The surface this nanobody covers on its target, a PqqD family chaperone from lasso peptide biosynthesis, combines a hydrophobic patch between helices, the edge of a neighboring strand and several acidic side chains. All effects on binding described here are estimated from modeled structures, and neither has been checked by experiment.

Target sequence: MIRKQNISLHHTIVQGKGNIVSNMDGEKVMLSIQNGKYYNLGEMGGTIWDFIENPTSVTQLVAALISEYEVEQSTCEEQVISFLELLLEENLVEIVEGRNK

Starting nanobody: QVQLQESGGGLVQPGGSLRLSCAASGFTISGAAMYWVRQAPEKGLEWVSTIRAKGGTTYYKDSVKGRFTVSRDNAKNTLYLQMNSLKPEDAAQYYCAKRDLFSIIWTWDDLSRGQGTQVTVSS

Structure prediction before any mutation:
């Protein structure tokens, strides 16, 4: 198990490989073959997922979400980081700016 | 603390109407995605409708589209489900439910929901 890592505003995040994704009734649903699990990311979690199709900094992601939704800056930062940390713990995303790959 | 209390269920004939209410406390309903889900006897929870936190965009299960309308009254912090042209297959315990803005769920049981209100459709 990779040790849990805290995500910060400076990190760059990208989608992990090998997941099957679809939209169901306005919500993003994902199957991780590696984990053998389904995940319902919801509408706003699905928006985050789409933004990180290409490597995206947390700062850029928060800016994009605030421009699309009426959320307060610090609340958005906190909740986005928490969400990304959950995805990282499930091995669904990667931190690109890590040293050893 | 987050609390949700559903009301307005009852017995109606096929083709009848009911309006369900969900009183929310501990959070502002305009700041959260809100859902109606239902459970018929011996079945799992089934998604019925969603209203977005921003903009109030609504989504419906295909079988209720055109018959059900989800809405909210921000001044009363209350979510509503107007159900028209009710059918026997709509009979269920109805729950309103809340999702955190950026959350993962695995089943509809993962959402915070109230005690529910019973809708019965019979002739």
């Amino acid at each position: 198990m990779i040790r849990k890592q805290n995500i910060s505003l400076h990190h760059t995040i990208v989608q992990g490989k090998g997941n099957i994704v679809s939209n169901m009734d306005g919500e993003k649903v994902m199957l991780s073959i590696q984990n053998g699990k389904y995940y319902n990311l919801g509408e706003m979690g699905g928006t985050i997922w789409d933004f990180i199709e290409n490597p995206t900094s947390v700062t850029q992601l928060v800016a994009a979400l605030i421009s699309e939704y009426e959320v307060e800056q610090s609340t958005c930062e906190e909740q986005v980081i928490s969400f990304l940390e959950l995805l990282l713990e499930e091995n669904l995303v990667e931190i690109v700016e890590g040293r050893n790959k | 603390q987050v609390q949700l209390q559903e009301s307005g269920g009852g017995l109606v004939q096929p083709g009848g109407s009911l309006r369900l209410s969900c009183a929310a406390s501990g959070f502002t309903i305009s700041g959260a995605a809100m859902y109606w889900v239902r459970q018929a006897p011996e079945k799992g929870l089934e998604w019925v409708s969603t209203i977005r936190a921003k903009g109030g965009t609504t989504y419906y299960k295909d079988s209720v589209k055109g018959r059900f309308t989800v809405s909210r009254d921000n001044a009363k912090n209350t979510l509503y489900l107007q159900m028209n042209s009710l059918k026997p297959e709509d009979a269920a315990q109805y729950y309103c439910a809340k999702r955190d803005l950026f959350s993962i769920i695995w089943t509809w049981d993962d959402l915070s929901r109230g005690q529910g209100t019973q809708v019965t459709v019979s002739s």

Residues are numbered sequentially along each chain, without an antibody scheme. Each step makes a substitution in the baseline, the best nanobody so far.

With Phe102 to Leu, in CDR3, the binder is predicted to grip the target far worse. The ring sits among target Met44, Ile48, Leu65, Cys76, Gln79, Val80 and Phe83, whereas the variant cannot be placed reliably. Leucine may fill this pocket too poorly in the starting design, and Phe102 stays.

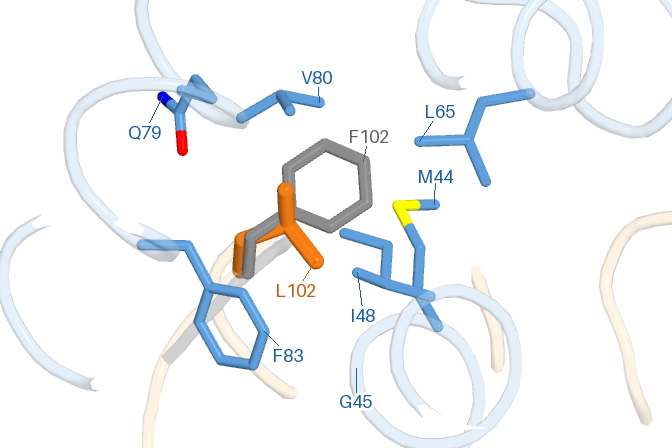
Phe102 to Leu, with the old side chain gray, the new one orange, and target residues including Met44, Ile48 and Phe83 blue. In every panel, a dashed line is a polar contact in that particular model; the discussion ignores those that don't recur across predictions.

One would expect the Ser103 to Gly variant to bind much more weakly than the baseline. This CDR3 serine only grazes target Asn40, Leu41 and Phe83, so contacts hardly explain why the variant has no dependable binding mode. Glycine may make the loop too flexible.

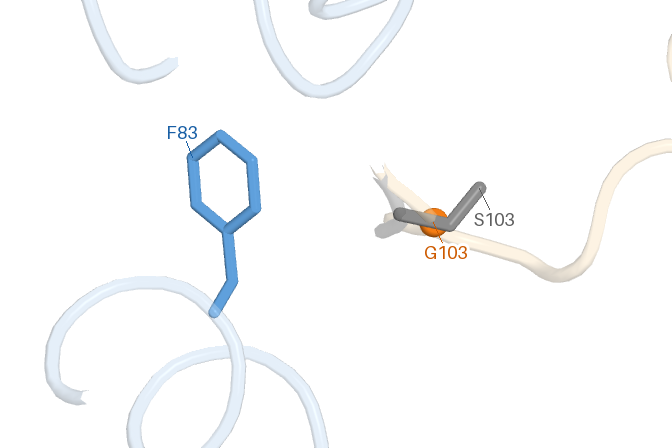
Ser103 to Gly beside target Phe83.

In terms of predicted binding, Arg52 to Asn in CDR2 is neither a gain nor a loss. The salt bridge to target Glu43 becomes a hydrogen bond, and packing against that glutamate persists. A neutral polar partner seems sufficient, but the baseline keeps arginine.

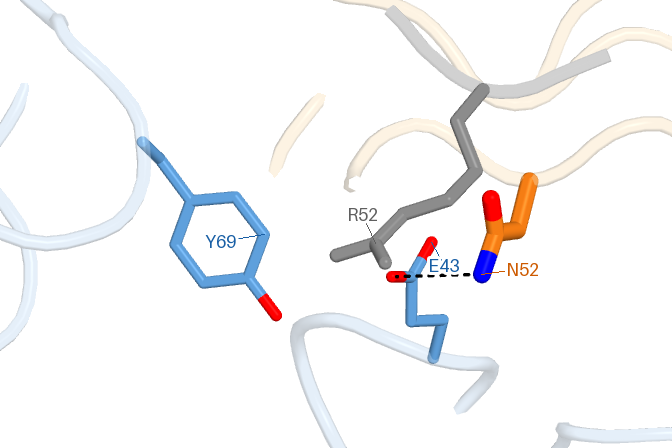
Arg52 to Asn with target Glu43 and Tyr69.

Arg52 to Lys is worth a look, because it hardly moves computed binding. Lysine still rests against target Glu43 but makes no salt bridge. Together with the asparagine result, this suggests that the ion pair is dispensable. Arg52 again stays.

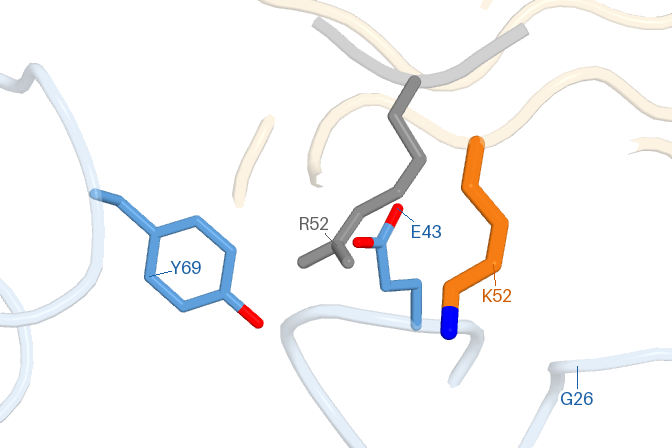
Arg52 to Lys with target Gly26, Glu43 and Tyr69.

Trp108 to Val, in CDR3, weakens predicted binding. The tryptophan only brushes target Glu27 and Asn40, yet without it the nanobody's placement becomes uncertain. Perhaps the large ring supports the conformation of CDR3, a role that contacts with the target would not reveal.

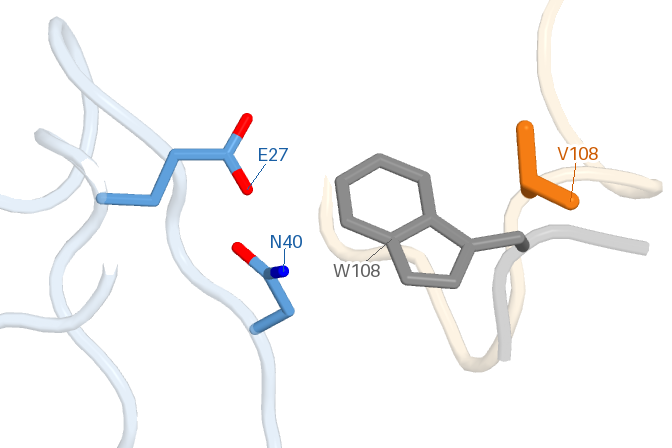
Trp108 to Val near target Glu27 and Asn40.

Modeled with Lys54 to Ile, the binder underperforms the baseline by a wide margin. This CDR2 lysine lies against target Glu68 and Tyr69, and no trustworthy complex emerges with isoleucine. A flexible, positively charged chain plausibly suits that acidic rim better than a branched hydrocarbon.

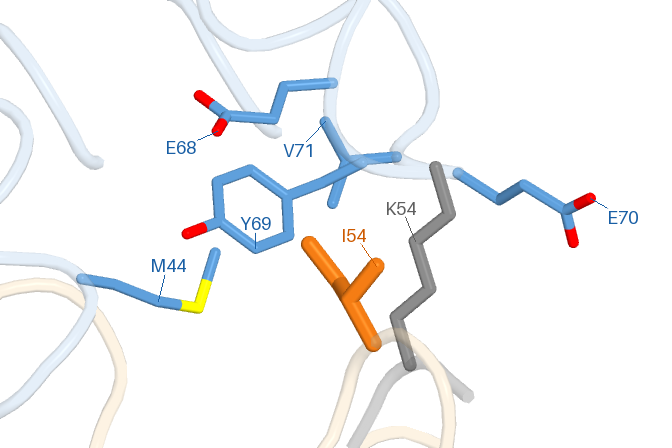
Lys54 to Ile, laid onto the earlier design's pose, with target residues including Glu68, Tyr69 and Glu70.

With Trp106 to Arg, in CDR3, the binder is predicted to grip the target better. Tryptophan packed against target Tyr39 and hydrogen-bonded to the Tyr38 backbone; arginine gives up both here and sits near the like charge of target Lys37. Elsewhere, binder Arg99 gains packing against target Asn40, while binder Leu101 loses touch with target Gln79. These contacts do not readily explain the gain, but Arg106 enters the baseline.

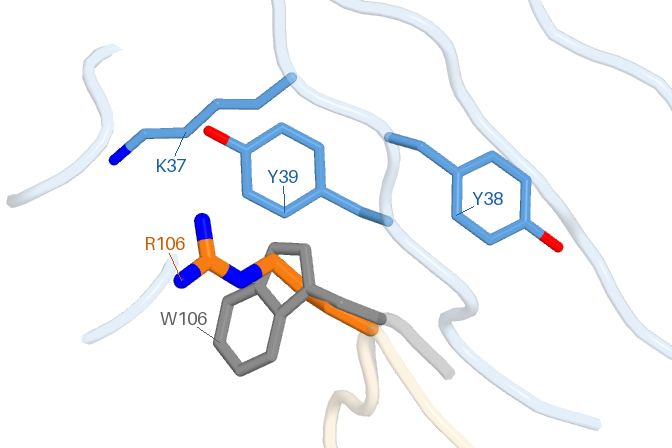
Trp106 to Arg beside target Lys37, Tyr38 and Tyr39.

On this new baseline, one would expect the Phe102 to Leu variant to bind about as tightly. Leucine keeps the ring's contacts with target Met44, Ile48, Gln79 and Val80 and also reaches Phe83, although binder Lys54 loses a backbone hydrogen bond to target Glu43. The same substitution was very costly alongside Trp106, so its effect appears to depend on the rest of the loop. Phe102 is retained.

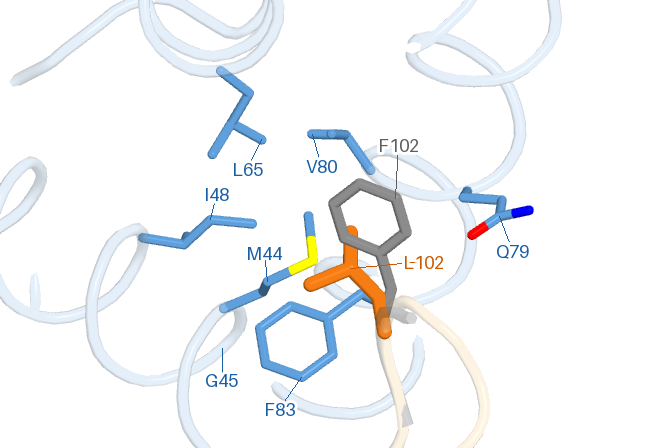
Phe102 to Leu among target residues including Met44, Ile48, Val80 and Phe83.

In terms of modeled binding, Ile105 to Gly in CDR3 is a setback. The main-chain hydrogen bond with target Asn40 survives, but the packing against it disappears. Binder Arg99 also loses its hydrogen bonds to Asn40, and binder Ile104 its contact with target Phe83. A new bond from binder Arg52 to the target Gly26 backbone apparently cannot compensate.

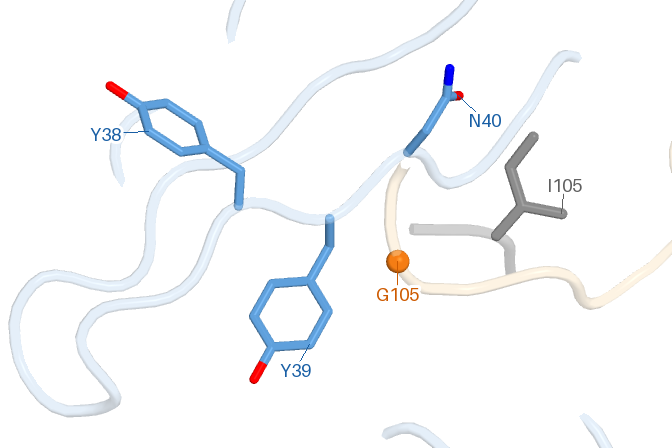
Ile105 to Gly along target Tyr38, Tyr39 and Asn40.

Arg99 to Asn deserves a look, because it severely impairs predicted binding. This CDR3 arginine forms a salt bridge with target Glu27 and hydrogen-bonds to both the backbone and side chain of target Asn40. Asparagine is neutral and probably too short to span these partners, and the variant finds no convincing position on the target.

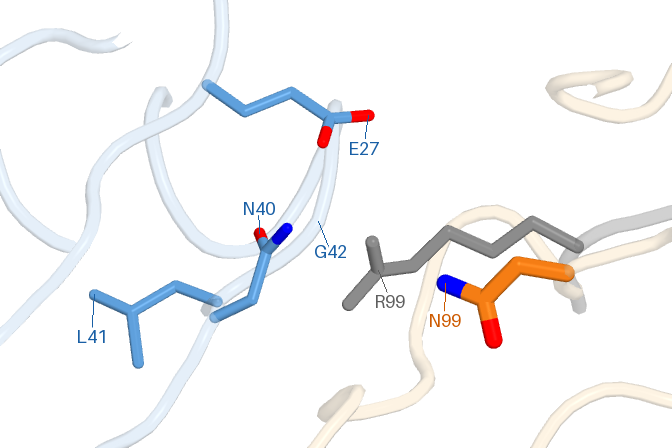
Arg99 to Asn with target Glu27, Asn40, Leu41 and Gly42.

Tyr59 to Gln, in CDR2, greatly weakens computed binding. Tyrosine lies against the target loop at Asp25 and Gly26, while the glutamine complex is too uncertain to interpret. Glycine leaves the backbone accessible, and a flat ring probably covers it better than a flexible amide can.

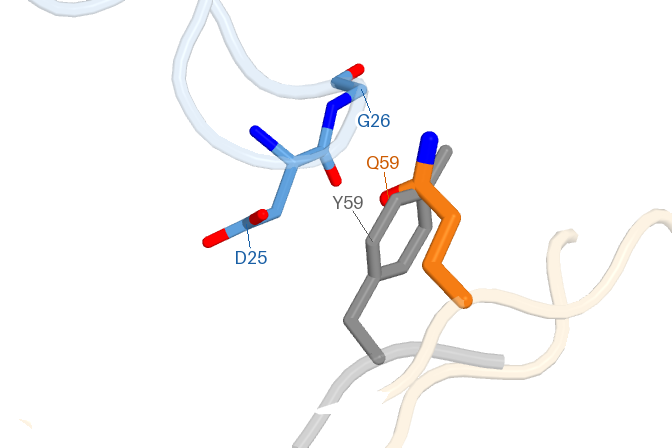
Tyr59 to Gln beside target Asp25 and Gly26.

Modeled with Ile105 to Thr, the binder falls far short of the baseline. Isoleucine provides both packing and a backbone pairing with target Asn40, and the variant gives no reliable structure for comparison. Threonine keeps the branching but is smaller and polar; considered alongside glycine, this points to a need for hydrophobic bulk.

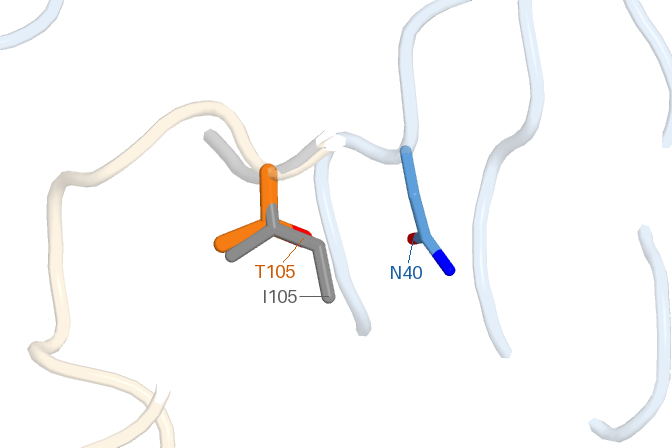
Ile105 to Thr next to target Asn40.

With Ala53 to Ile, in CDR2, the binder is expected to grip the target better. The backbone hydrogen bond to target Glu43 remains, and the larger side chain now packs against that residue too. The likely benefit is extra buried surface with the existing bond intact. Ile53 joins Arg106 in the baseline.

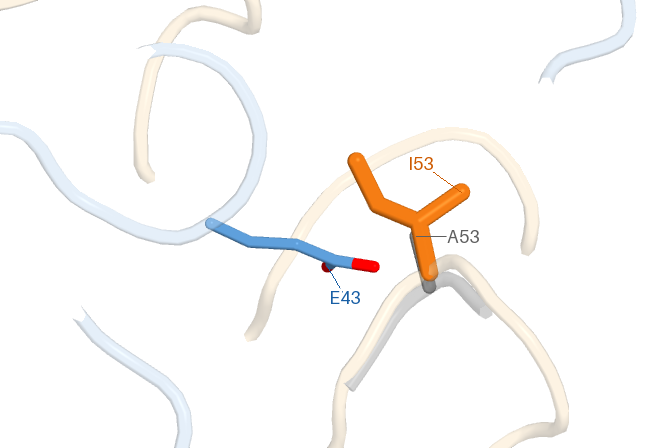
Ala53 to Ile next to target Glu43.

One would expect the Phe102 to Ile variant to bind far more weakly. Isoleucine meets the same pocket residues and even adds a backbone hydrogen bond to target Gln79. Binder Ile53 gains contact with target Met44, and binder Leu101 with target Val71 and Gln79, while Arg99 of the binder stops packing against target Asn40. The contacts do not account for so large a loss; isoleucine's branching close to the backbone may fit the pocket or loop poorly.

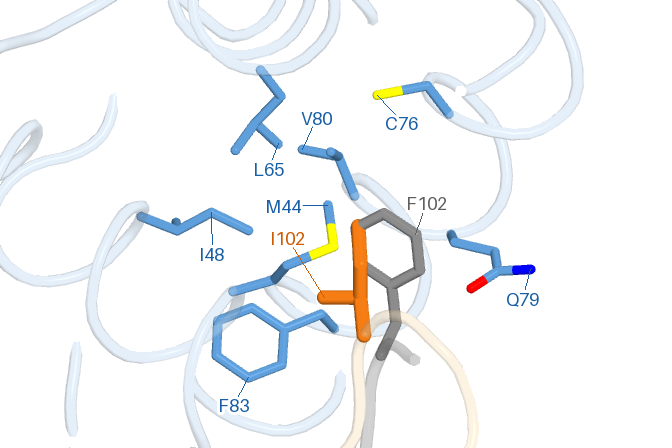
Phe102 to Ile among target residues including Met44, Ile48, Gln79 and Phe83.

In terms of predicted binding, Arg106 to Gly loses ground against the baseline. Arginine here packs against target Lys37 despite their like charges, whereas glycine scarcely reaches target Tyr38. Any relief of repulsion seems outweighed by the missing side chain or a looser backbone.

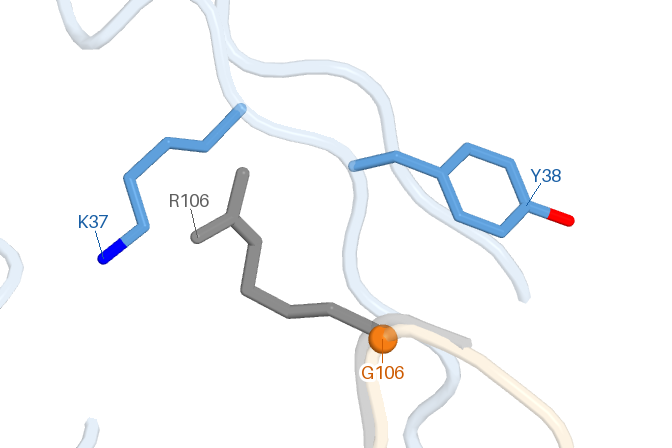
Arg106 to Gly near target Lys37 and Tyr38.

Leu101 to Pro is worth a look, because it improves computed binding. Both residues rest against target Met44, so the contacts offer no explanation. Proline may hold CDR3 nearer its bound shape, just ahead of binder Phe102. Pro101 is carried forward.

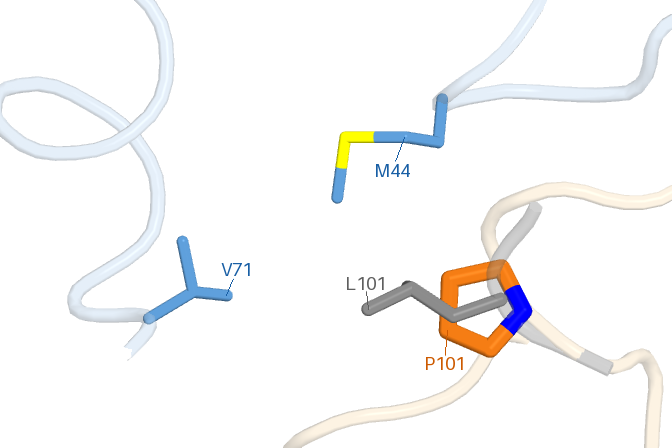
Leu101 to Pro with target Met44 and Val71.

Ile53 to Pro sharply weakens predicted binding. Isoleucine packs against target Glu43 and Tyr69 and bonds to Glu43 through its backbone; proline, with no amide hydrogen to donate, makes only glancing contact. Binder Lys54 also loses its backbone bond to Glu43, and binder Pro101 its contact with target Met44, suggesting that the disturbance spreads beyond CDR2.

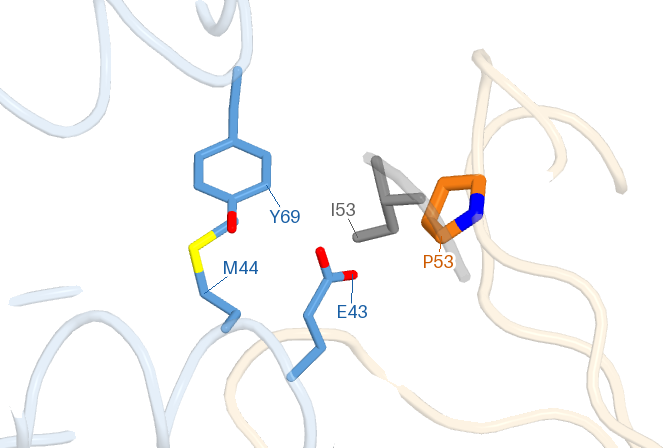
Ile53 to Pro with target Glu43, Met44 and Tyr69.

Modeled with Arg106 to Thr, the binder performs like the baseline. Arginine at this stage hydrogen-bonds to the target Tyr38 backbone while sitting near target Lys37; threonine merely skims Tyr38. The lost bond and the relieved repulsion may roughly cancel, and Arg106 stays.

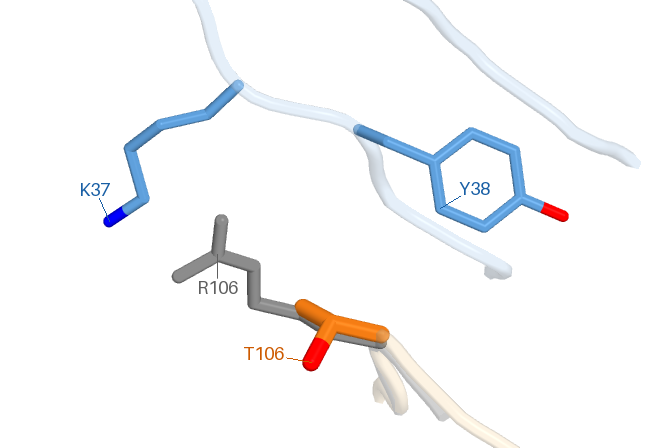
Arg106 to Thr near target Lys37 and Tyr38.

The best design overall carries Ala53 to Ile, Leu101 to Pro and Trp106 to Arg. It is predicted to bind far better than the starting nanobody, and its interface is modeled with confidence.

Final nanobody: QVQLQESGGGLVQPGGSLRLSCAASGFTISGAAMYWVRQAPEKGLEWVSTIRIKGGTTYYKDSVKGRFTVSRDNAKNTLYLQMNSLKPEDAAQYYCAKRDPFSIIRTWDDLSRGQGTQVTVSS

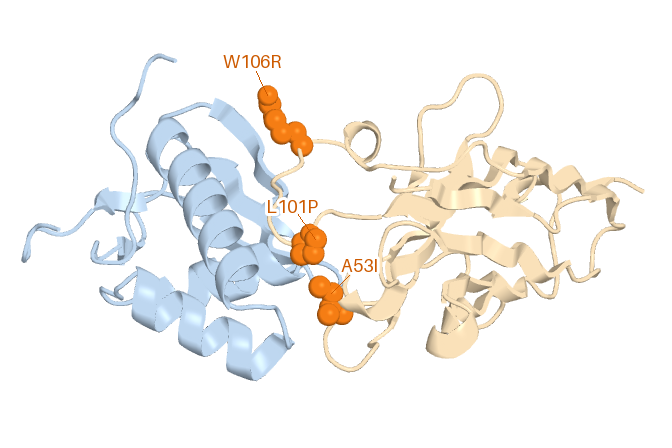
The whole final complex, with the target pale blue, the binder pale orange and the side chains that differ from the start as orange spheres.

The predictions favor a binder whose CDR3 engages both the target's hydrophobic patch and its strand edge. Binder Phe102 sits among target Met44, Ile48 and Val80, with Pro101 preferred over leucine just before it, while binder Ile104, never varied, covers target Tyr39, Leu41, Phe83 and Leu87. Along the strand, the models favor hydrophobic bulk at binder position 105 and the reach and charge of Arg99, which links target Glu27 and Asn40. In CDR2 they favor isoleucine at 53 with its backbone free to bond to target Glu43, lysine at 54 near target Glu68, and tyrosine at 59 over target Asp25 and Gly26.

There is more latitude at binder position 52, where arginine, lysine and asparagine fare alike, and at 106, where arginine beats tryptophan and threonine matches arginine. The predictions argue against glycine at 103, 105 or 106, threonine at 105, proline at 53 and valine in place of Trp108. At 102 they disfavor isoleucine and tolerate leucine in only one of the backgrounds tried, which makes phenylalanine the safer choice.